# Mutating a nanobody against a Bacillales Rieske protein

The surface covered by the binder lies near the N-terminus of the target, a Rieske domain-containing protein from Bacillales. It is built from short stretches of β-strand, a small helical turn and the adjoining loops, and it mixes charged side chains with hydrophobic ones.

The target sequence, which may be one domain of the full protein, is: MQEVVCQKDDLQPGEMMESTFGRHSIVVCRSSNGEYYAFMNRCIHQGAPLSKGKLCGAPEPTDNVGEYNFVKEGDILRCPWHGREFDITNKGCMLANEKLKLKDFKVMVEEDNVIVYK

The starting binder, a 126-residue nanobody, is: QVQLQESGGGLVMTGGSLRLSCAVSGRTRGLNPAAWFRQAPGKEREFVSGMEWVKGRTYSADSVKDRFTISRDKTKNTVYLQMNSLKPEDTAVYYCAATRSVVFPDDWVEGSFEYWGQGTQVTVSS

Here is the predicted structure of the unmutated complex.
């Protein structure tokens, strides 16, 4: 099963949008390096709609008190209800616990179409 | 944000035609479905016709599905409603609506849409 879920230019790097795959609501993300990813549009915690969240970076502490570097900007999907964070470039694994992950889908780009496979 | 501006309303005789336009501007990337609603005096706002932005599937209320056609021009970010065989019952203010959320077939209702235009009056006389 395969389905066109958006066009390439529907998203800039660091953006995401809701779409459908069959009967499912999905979130389509474009990472900082321009690659496309798709996940079921529900957070593992209470099922929040991930498309209402944000693509952001991951904080990385420094040696200075109160100072943080942000890495992977645009590559971390933050859930809107409770702030759980998932790495879209790593199969949707949760930053705090990599045993937990979003349901991901295979994504291919053909011509101008972004296509999701079962 | 997203702004919607309707145009094309007016007075028309029974059996006539009108074409409504909805210009969509602002942060338009990631918008998904767009729809037309209408509200006659003393009635609730009701769904008329809607279109999925990506897949192009359309939905229409039974009362209009043989007479009204929704379409779009993606390059102009414009949604259209072609209204044919107009009846006095079609007299209403017509509103364009859009959202970033998916709308499933049973949810084409006012509450599913985030962005609304100001409306354009359509009056169908006998």
């Amino acid at each position: 099963m395969q389905e066109v879920v958006c066009q390439k230019d529907d998203l800039q790097p660091g953006e995401m949008m809701e779409s459908t795959f069959g009967r499912h609501s999905i979130v389509v993300c474009r990472s900082s390096n321009g690659e496309y990813y798709a996940f079921m549009n529900r957070c593992i915690h209470q099922g929040a709609p991930l498309s209402k969240g944000k693509l952001c970076g991951a904080p990385e502490p420094t040696d200075n008190v109160g100072e943080y570097n942000f890495v992977k900007e645009g590559d971390i999907l933050r859930c809107p209800w409770h702030g759980r964070e998932f790495d879209i470039t790593n199969k949707g694994c949760m930053l705090a616990n990599e045993k937990l992950k979003l349901k991901d889908f295979k994504v291919m780009v053909e011509e101008d179409n972004v296509i999701v496979y079962k | 944000q997203v702004q919607l501006q309707e145009s094309g309303g007016g007075l028309v005789m029974t059996g006539g035609s009108l074409r409504l336009s909805c210009a969509v501007s602002g942060r338009t990337r990631g918008l998904n479905p767009a729809a037309w609603f209408r509200q006659a005096p003393g009635k609730e706002r009701e769904f008329v016709s809607g279109m999925e932005w990506v897949k192009g599937r359309t939905y229409s209320a039974d009362s209009v599905k043989d007479r009204f056609t929704i379409s779009r021009d993606k390059t102009k970010n414009t949604v259209y409603l072609q209204m044919n065989s107009l009846k006095p019952e079609d007299t209403a203010v017509y509103y364009c609506a859009a959202t970033r959320s998916v709308v499933f077939p049973d949810d084409w209702v006012e509450g599913s849409f985030e962005y609304w235009g100001q409306g354009t009056q359509v009056t169908v006389s006998s």

Residues are numbered sequentially along each chain, not by an antibody scheme. All structures and binding outcomes here are computed predictions, with no measurements behind them. Each mutant is made from the best design so far and compared with it. At first that is the starting nanobody, which has no reliably modelled position on the target.

## Ala34Thr + Phe104Asp

Ala34Thr + Phe104Asp is predicted to weaken binding relative to the starting design. The binder gains a β-branched side chain in CDR1 and trades an aromatic ring for a carboxylate in CDR3. Burying a charge is costly, but neither design docks reliably, so contacts cannot tell us which mutation matters. Both are dropped.

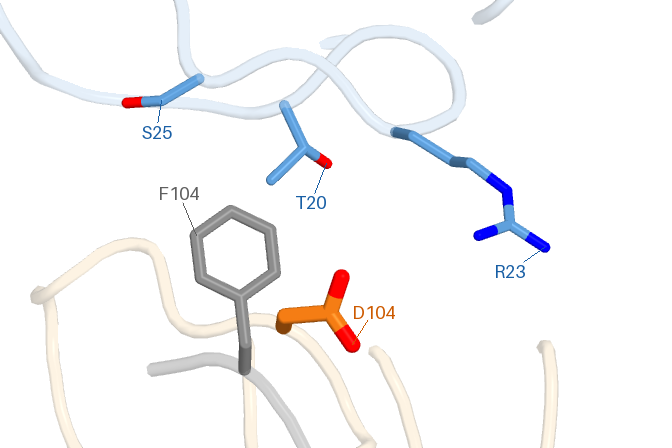
Phe104Asp near target Thr20, Arg23 and Ser25, with the old side chain in gray, the new one in orange and the target's residues in blue. Each close-up shows one of several predicted models, with close polar atoms joined by dashes; a bond that most other predictions lack is treated as absent in the text.

## Val54Ile + Ser101His

For Val54Ile + Ser101His, the computed effect on binding is unfavorable. Isoleucine adds a methylene in the binder's CDR2, and histidine replaces a small CDR3 hydroxyl with a ring. The placement stays uncertain, leaving no contacts to explain the loss, and the pair is discarded.

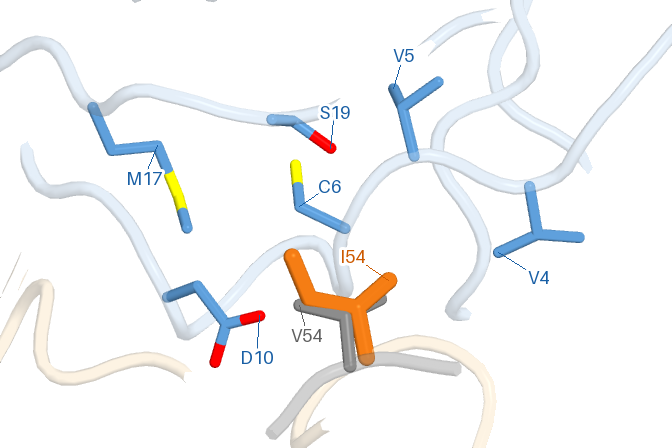
Val54Ile with target Val4, Val5, Cys6, Asp10, Met17 and Ser19.

## Val54Glu + Ser101Asn

With Val54Glu + Ser101Asn, predicted affinity goes down. The same binder positions now receive an acid and an amide, again without a dependable pose. Since both change together, we cannot blame the new charge alone, and we keep neither.

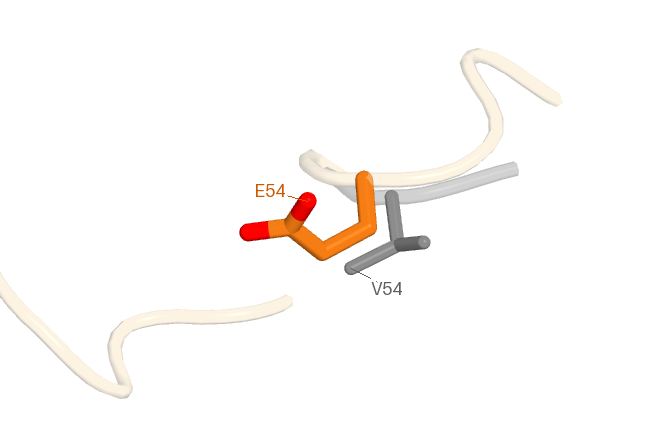
Val54Glu, with the earlier binder superimposed on the new pose and no target residue near enough to draw.

## Ser101Pro

Ser101Pro is modelled as binding more weakly than the starting design. Proline removes the hydroxyl and the backbone NH at this CDR3 position and restricts the loop. That produces no clear docking arrangement here, so the cause is unresolved and serine stays.

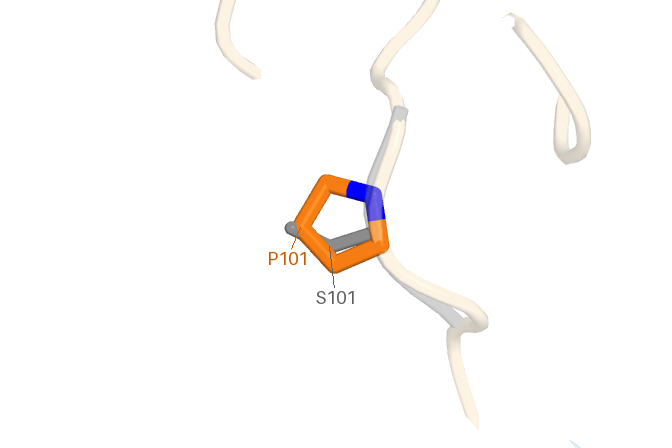
Ser101Pro, with the earlier binder superimposed on the new pose and no target residue within drawing range.

## Ser101Lys + Val102Phe

Ser101Lys + Val102Phe has an unfavorable predicted effect on binding. Adjacent small residues in the binder's CDR3 become a long cation and a bulky aromatic. Neither finds a partner we can trust, because the complex remains poorly defined, and both are set aside.

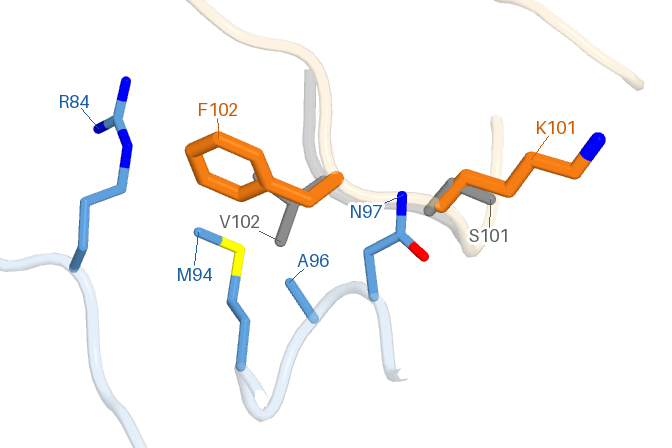
Ser101Lys + Val102Phe, with the earlier binder superimposed on the new pose, near target Arg84, Met94, Ala96 and Asn97.

## Ser101Glu

Ser101Glu lowers the computed affinity. An acid at this binder position does not settle the pose, any more than the lysine-containing pair did. With no dependable contacts before or after, an electrostatic explanation would be a guess. The starting design stands.

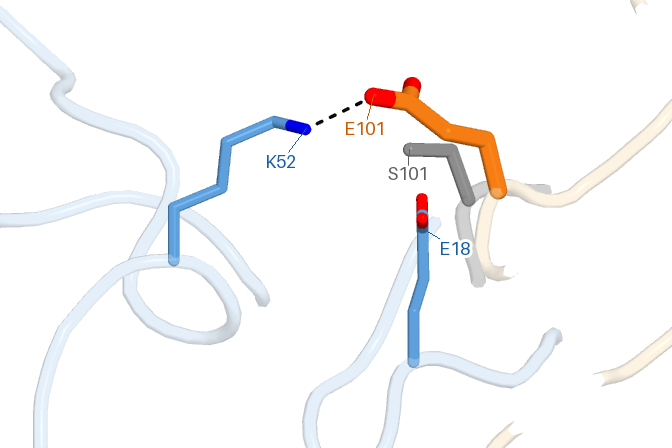
Ser101Glu with target Glu18 and Lys52.

## Val102Trp + Phe104Leu

Val102Trp + Phe104Leu is expected to weaken binding. The pair keeps the binder's CDR3 hydrophobic but shifts its bulk, adding a large ring at 102 and removing one at 104. The models offer no firm interface in which to judge either change, and neither is retained.

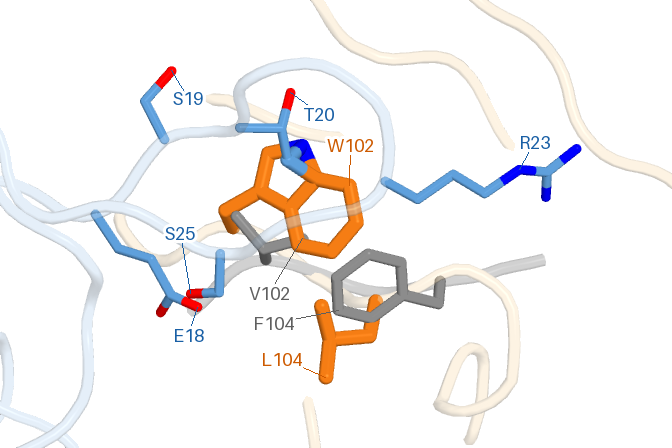
Val102Trp + Phe104Leu with target Glu18, Ser19, Thr20, Arg23 and Ser25.

## Gly30Tyr

The modelled effect of Gly30Tyr on binding is unfavorable. Glycine lets the binder's CDR1 adopt backbone angles that other residues resist, and tyrosine needs far more room. Either could matter, though with both designs poorly placed this is only an inference. Gly30 stays.

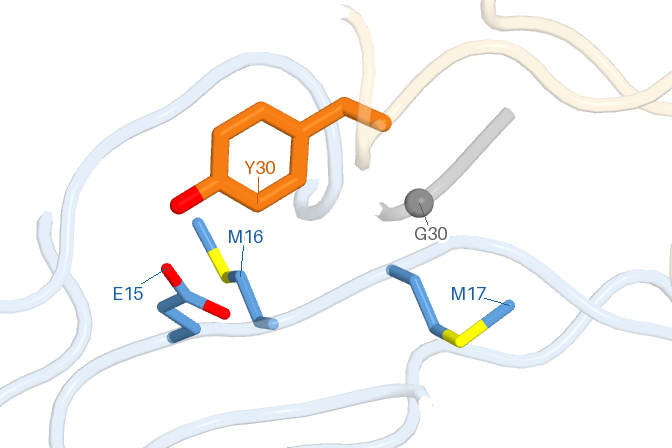
Gly30Tyr with target Glu15, Met16 and Met17.

## Arg29Leu

Arg29Leu brings predicted affinity down. The binder's CDR1 loses a positive charge and several hydrogen-bond donors, which might be useful against an acidic surface. No reliable pose is available to confirm that reading, and arginine is kept.

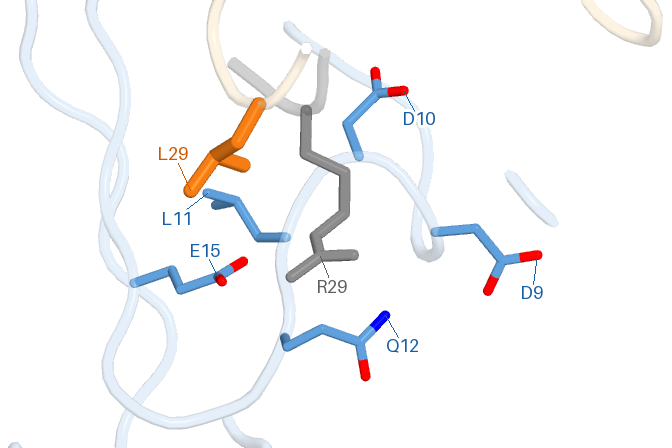
Arg29Leu with target Asp9, Asp10, Leu11, Gln12 and Glu15.

## Pro33Ala

Pro33Ala is predicted to improve binding relative to the starting design. The nanobody now takes up a definable position on the target, yet its Ala33, in CDR1, makes no persistent contact there. The gain is therefore probably indirect: removing the proline ring restores a backbone NH and may let the loop adopt a more suitable shape. This mutant becomes the best design so far.

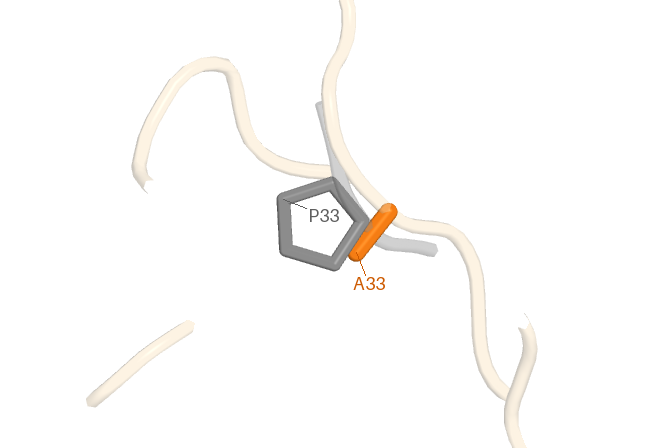
Pro33Ala, with no target residue close enough to be drawn.

## Ser101Pro in the Ala33 design

In this background, Ser101Pro is computed to be unfavorable for binding. The binder's Ser101 forms a hydrogen bond to target Lys52, which a proline side chain cannot make, and the mutant loses its defined placement. The missing bond or the stiffer loop could be responsible. We carry Ser101 forward.

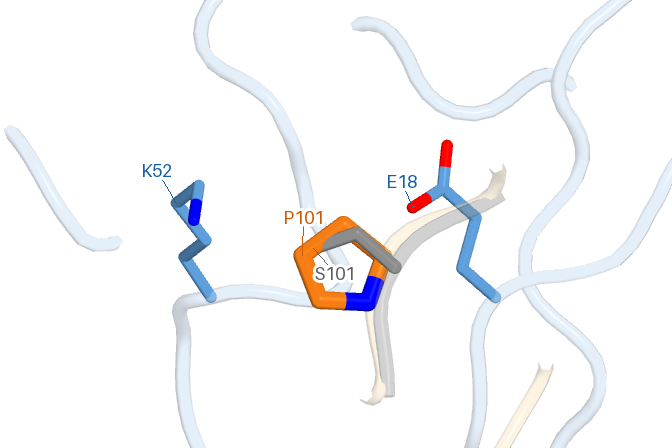
Ser101Pro with target Glu18 and Lys52.

## Ala33Asn

Ala33Asn leaves predicted affinity about level. Like alanine, asparagine at this binder position has no lasting contact with the target. That two such different side chains perform alike suggests the earlier gain comes from losing proline. Ala33 remains in the best design so far.

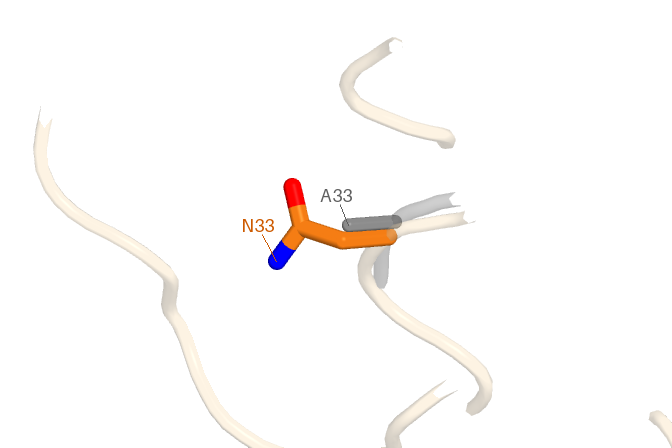
Ala33Asn, with no target residue near enough to show.

## Phe104Trp

Phe104Trp improves modelled binding over the best design so far. The binder's Phe104 rests against target Thr20, whereas tryptophan keeps that contact and extends across Arg23, His24 and Ser25. The larger indole presumably suits this patch because a broad, flat ring can lie against backbone and the nonpolar parts of polar side chains. Trp104 is carried forward with Ala33.

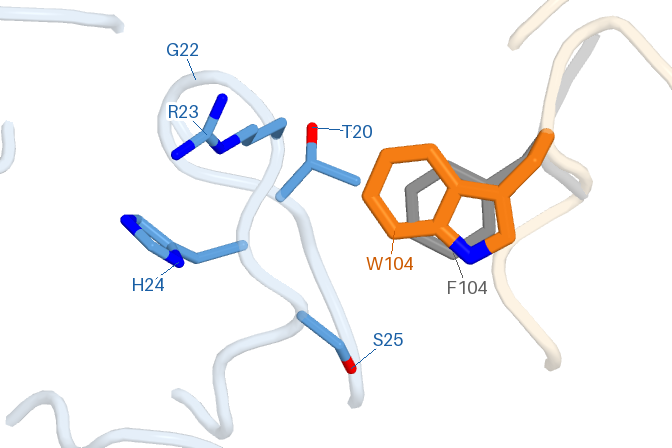
Phe104Trp with target Thr20, Gly22, Arg23, His24 and Ser25.

## Lys55Tyr + Trp104His

Lys55Tyr + Trp104His is predicted to be strongly unfavorable for binding. Before the change, Lys55 in the binder's CDR2 lies against target Glu3, forms a salt bridge with it, and hydrogen-bonds to both the side chain and backbone of target Thr20. The binder's Trp104 covers Thr20 and Arg23 through Ser25.

Tyrosine cannot supply the lysine's charge, and histidine offers a smaller, more polar ring than tryptophan. The mutant no longer docks convincingly. Either loss could explain that, and the pair does not separate them, so both mutations are rejected.

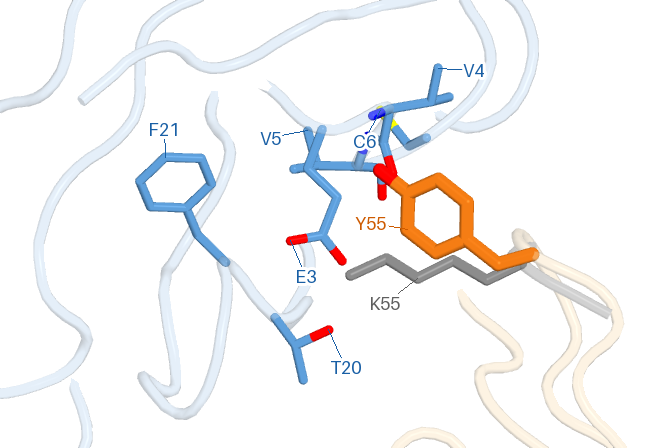
Lys55Tyr, with the mutant superimposed on the earlier design's pose, near target Glu3, Val4, Val5, Cys6, Thr20 and Phe21.

## Val102Phe

With Val102Phe, computed affinity falls sharply. The binder's Val102 makes a backbone hydrogen bond to target Glu18 and nestles against Glu18, Ser19 and Thr20. With phenylalanine, the well-defined pose disappears.

A backbone bond needs the chains close together, so a compact side chain probably fits where a ring would force them apart. The earlier pairs containing Phe102 or Trp102 agree with this, though they do not isolate the position. Valine stays.

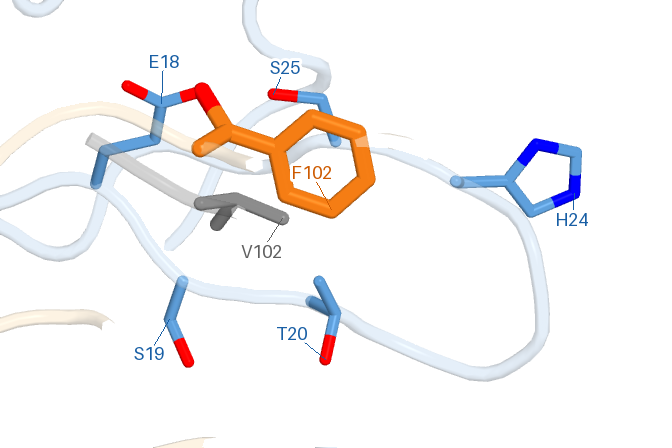
Val102Phe with target Glu18, Ser19, Thr20, His24 and Ser25.

## Trp53Phe + Ser101Pro

Trp53Phe + Ser101Pro is predicted to bind far better than the best design so far. Position 53, in the binder's CDR2, has no sustained target contact with either ring. At 101, the serine's hydrogen bond to target Lys52 is lost, and proline only grazes target Glu18. Elsewhere, the binder's framework Lys74 gains salt bridges to target Asp9 and Asp10.

The mutated side chains' own contacts do not explain the gain. A change in loop shape or in the seating of the nanobody may bring Lys74 within reach of the acids. Ser101Pro alone lowers predicted binding in two earlier backgrounds, but both lack Trp104 as well as Phe53, and Trp53Phe is never tested alone. We therefore credit the pair and carry both forward.

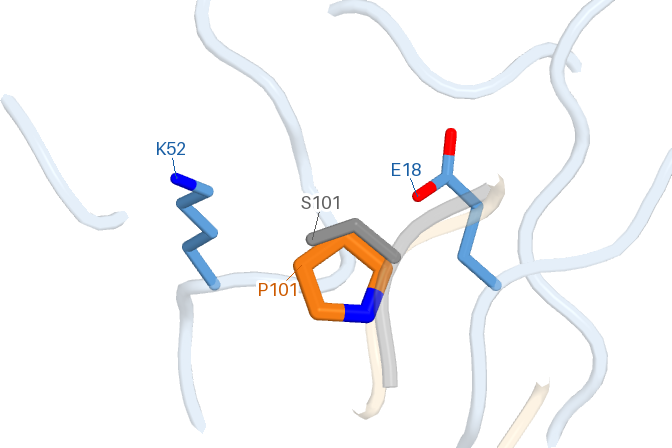
Ser101Pro with target Glu18 and Lys52.

## Gly30Pro

The expected effect of Gly30Pro on binding is strongly unfavorable. The binder's Gly30 only brushes target Asp10 and Met17, yet with proline the nanobody has no reliable placement. Since tyrosine also does worse here, CDR1 probably needs glycine's backbone freedom or its small size. Glycine is retained.

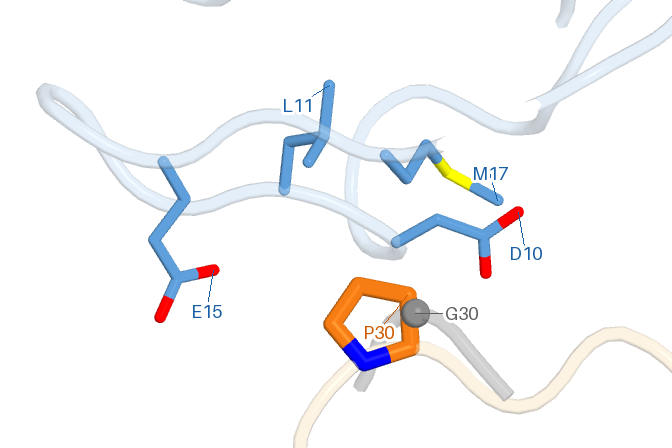
Gly30Pro with target Asp10, Leu11, Glu15 and Met17.

## The final design

The best design overall carries Pro33Ala + Trp53Phe + Ser101Pro + Phe104Trp. It is predicted to bind far better than the starting nanobody, and its interface is modelled with confidence.

Its sequence is: QVQLQESGGGLVMTGGSLRLSCAVSGRTRGLNAAAWFRQAPGKEREFVSGMEFVKGRTYSADSVKDRFTISRDKTKNTVYLQMNSLKPEDTAVYYCAATRPVVWPDDWVEGSFEYWGQGTQVTVSS

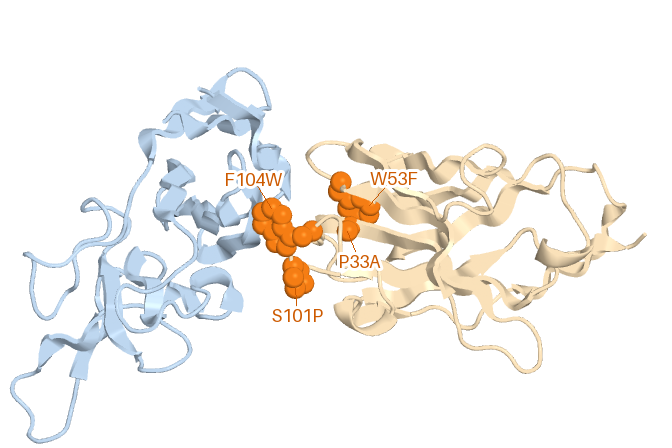
The whole final complex, with the target in pale blue, the binder in pale orange and the side chains that differ from the start as orange spheres.

## What this target wants from a binder

The predictions favor close packing along the target's strand from Glu18 to Thr20. Binder position 102 does best with a compact valine, whose backbone bonds to Glu18, while position 104 does best with a broad tryptophan reaching from Thr20 across Arg23, His24 and Ser25. The binder's Asn32 adds a hydrogen bond to the Glu18 backbone, and its Val54 provides a small hydrophobic contact with target Val5 and Cys6.

Around this center, the models favor positive side chains facing the target's acids. The binder's Lys55 pairs with Glu3 and hydrogen-bonds to Thr20, and its Lys74 pairs with Asp9 and Asp10. Its Arg29 pairs with Glu15 while lying against Asp10 and Gln12. Of these three, only Arg29 is mutated alone, so the case for the lysines rests mainly on their modelled contacts.

Binder positions with little direct contact matter too. The predictions favor glycine at 30, alanine or asparagine at 33, and Phe53 together with Pro101 in the Trp104 background. They argue against proline at 30 or 33, an aromatic ring at 30 or 102, and leucine in place of Arg29. Smaller residues at 104 also look unpromising, although aspartate, leucine and histidine appear there only alongside other mutations.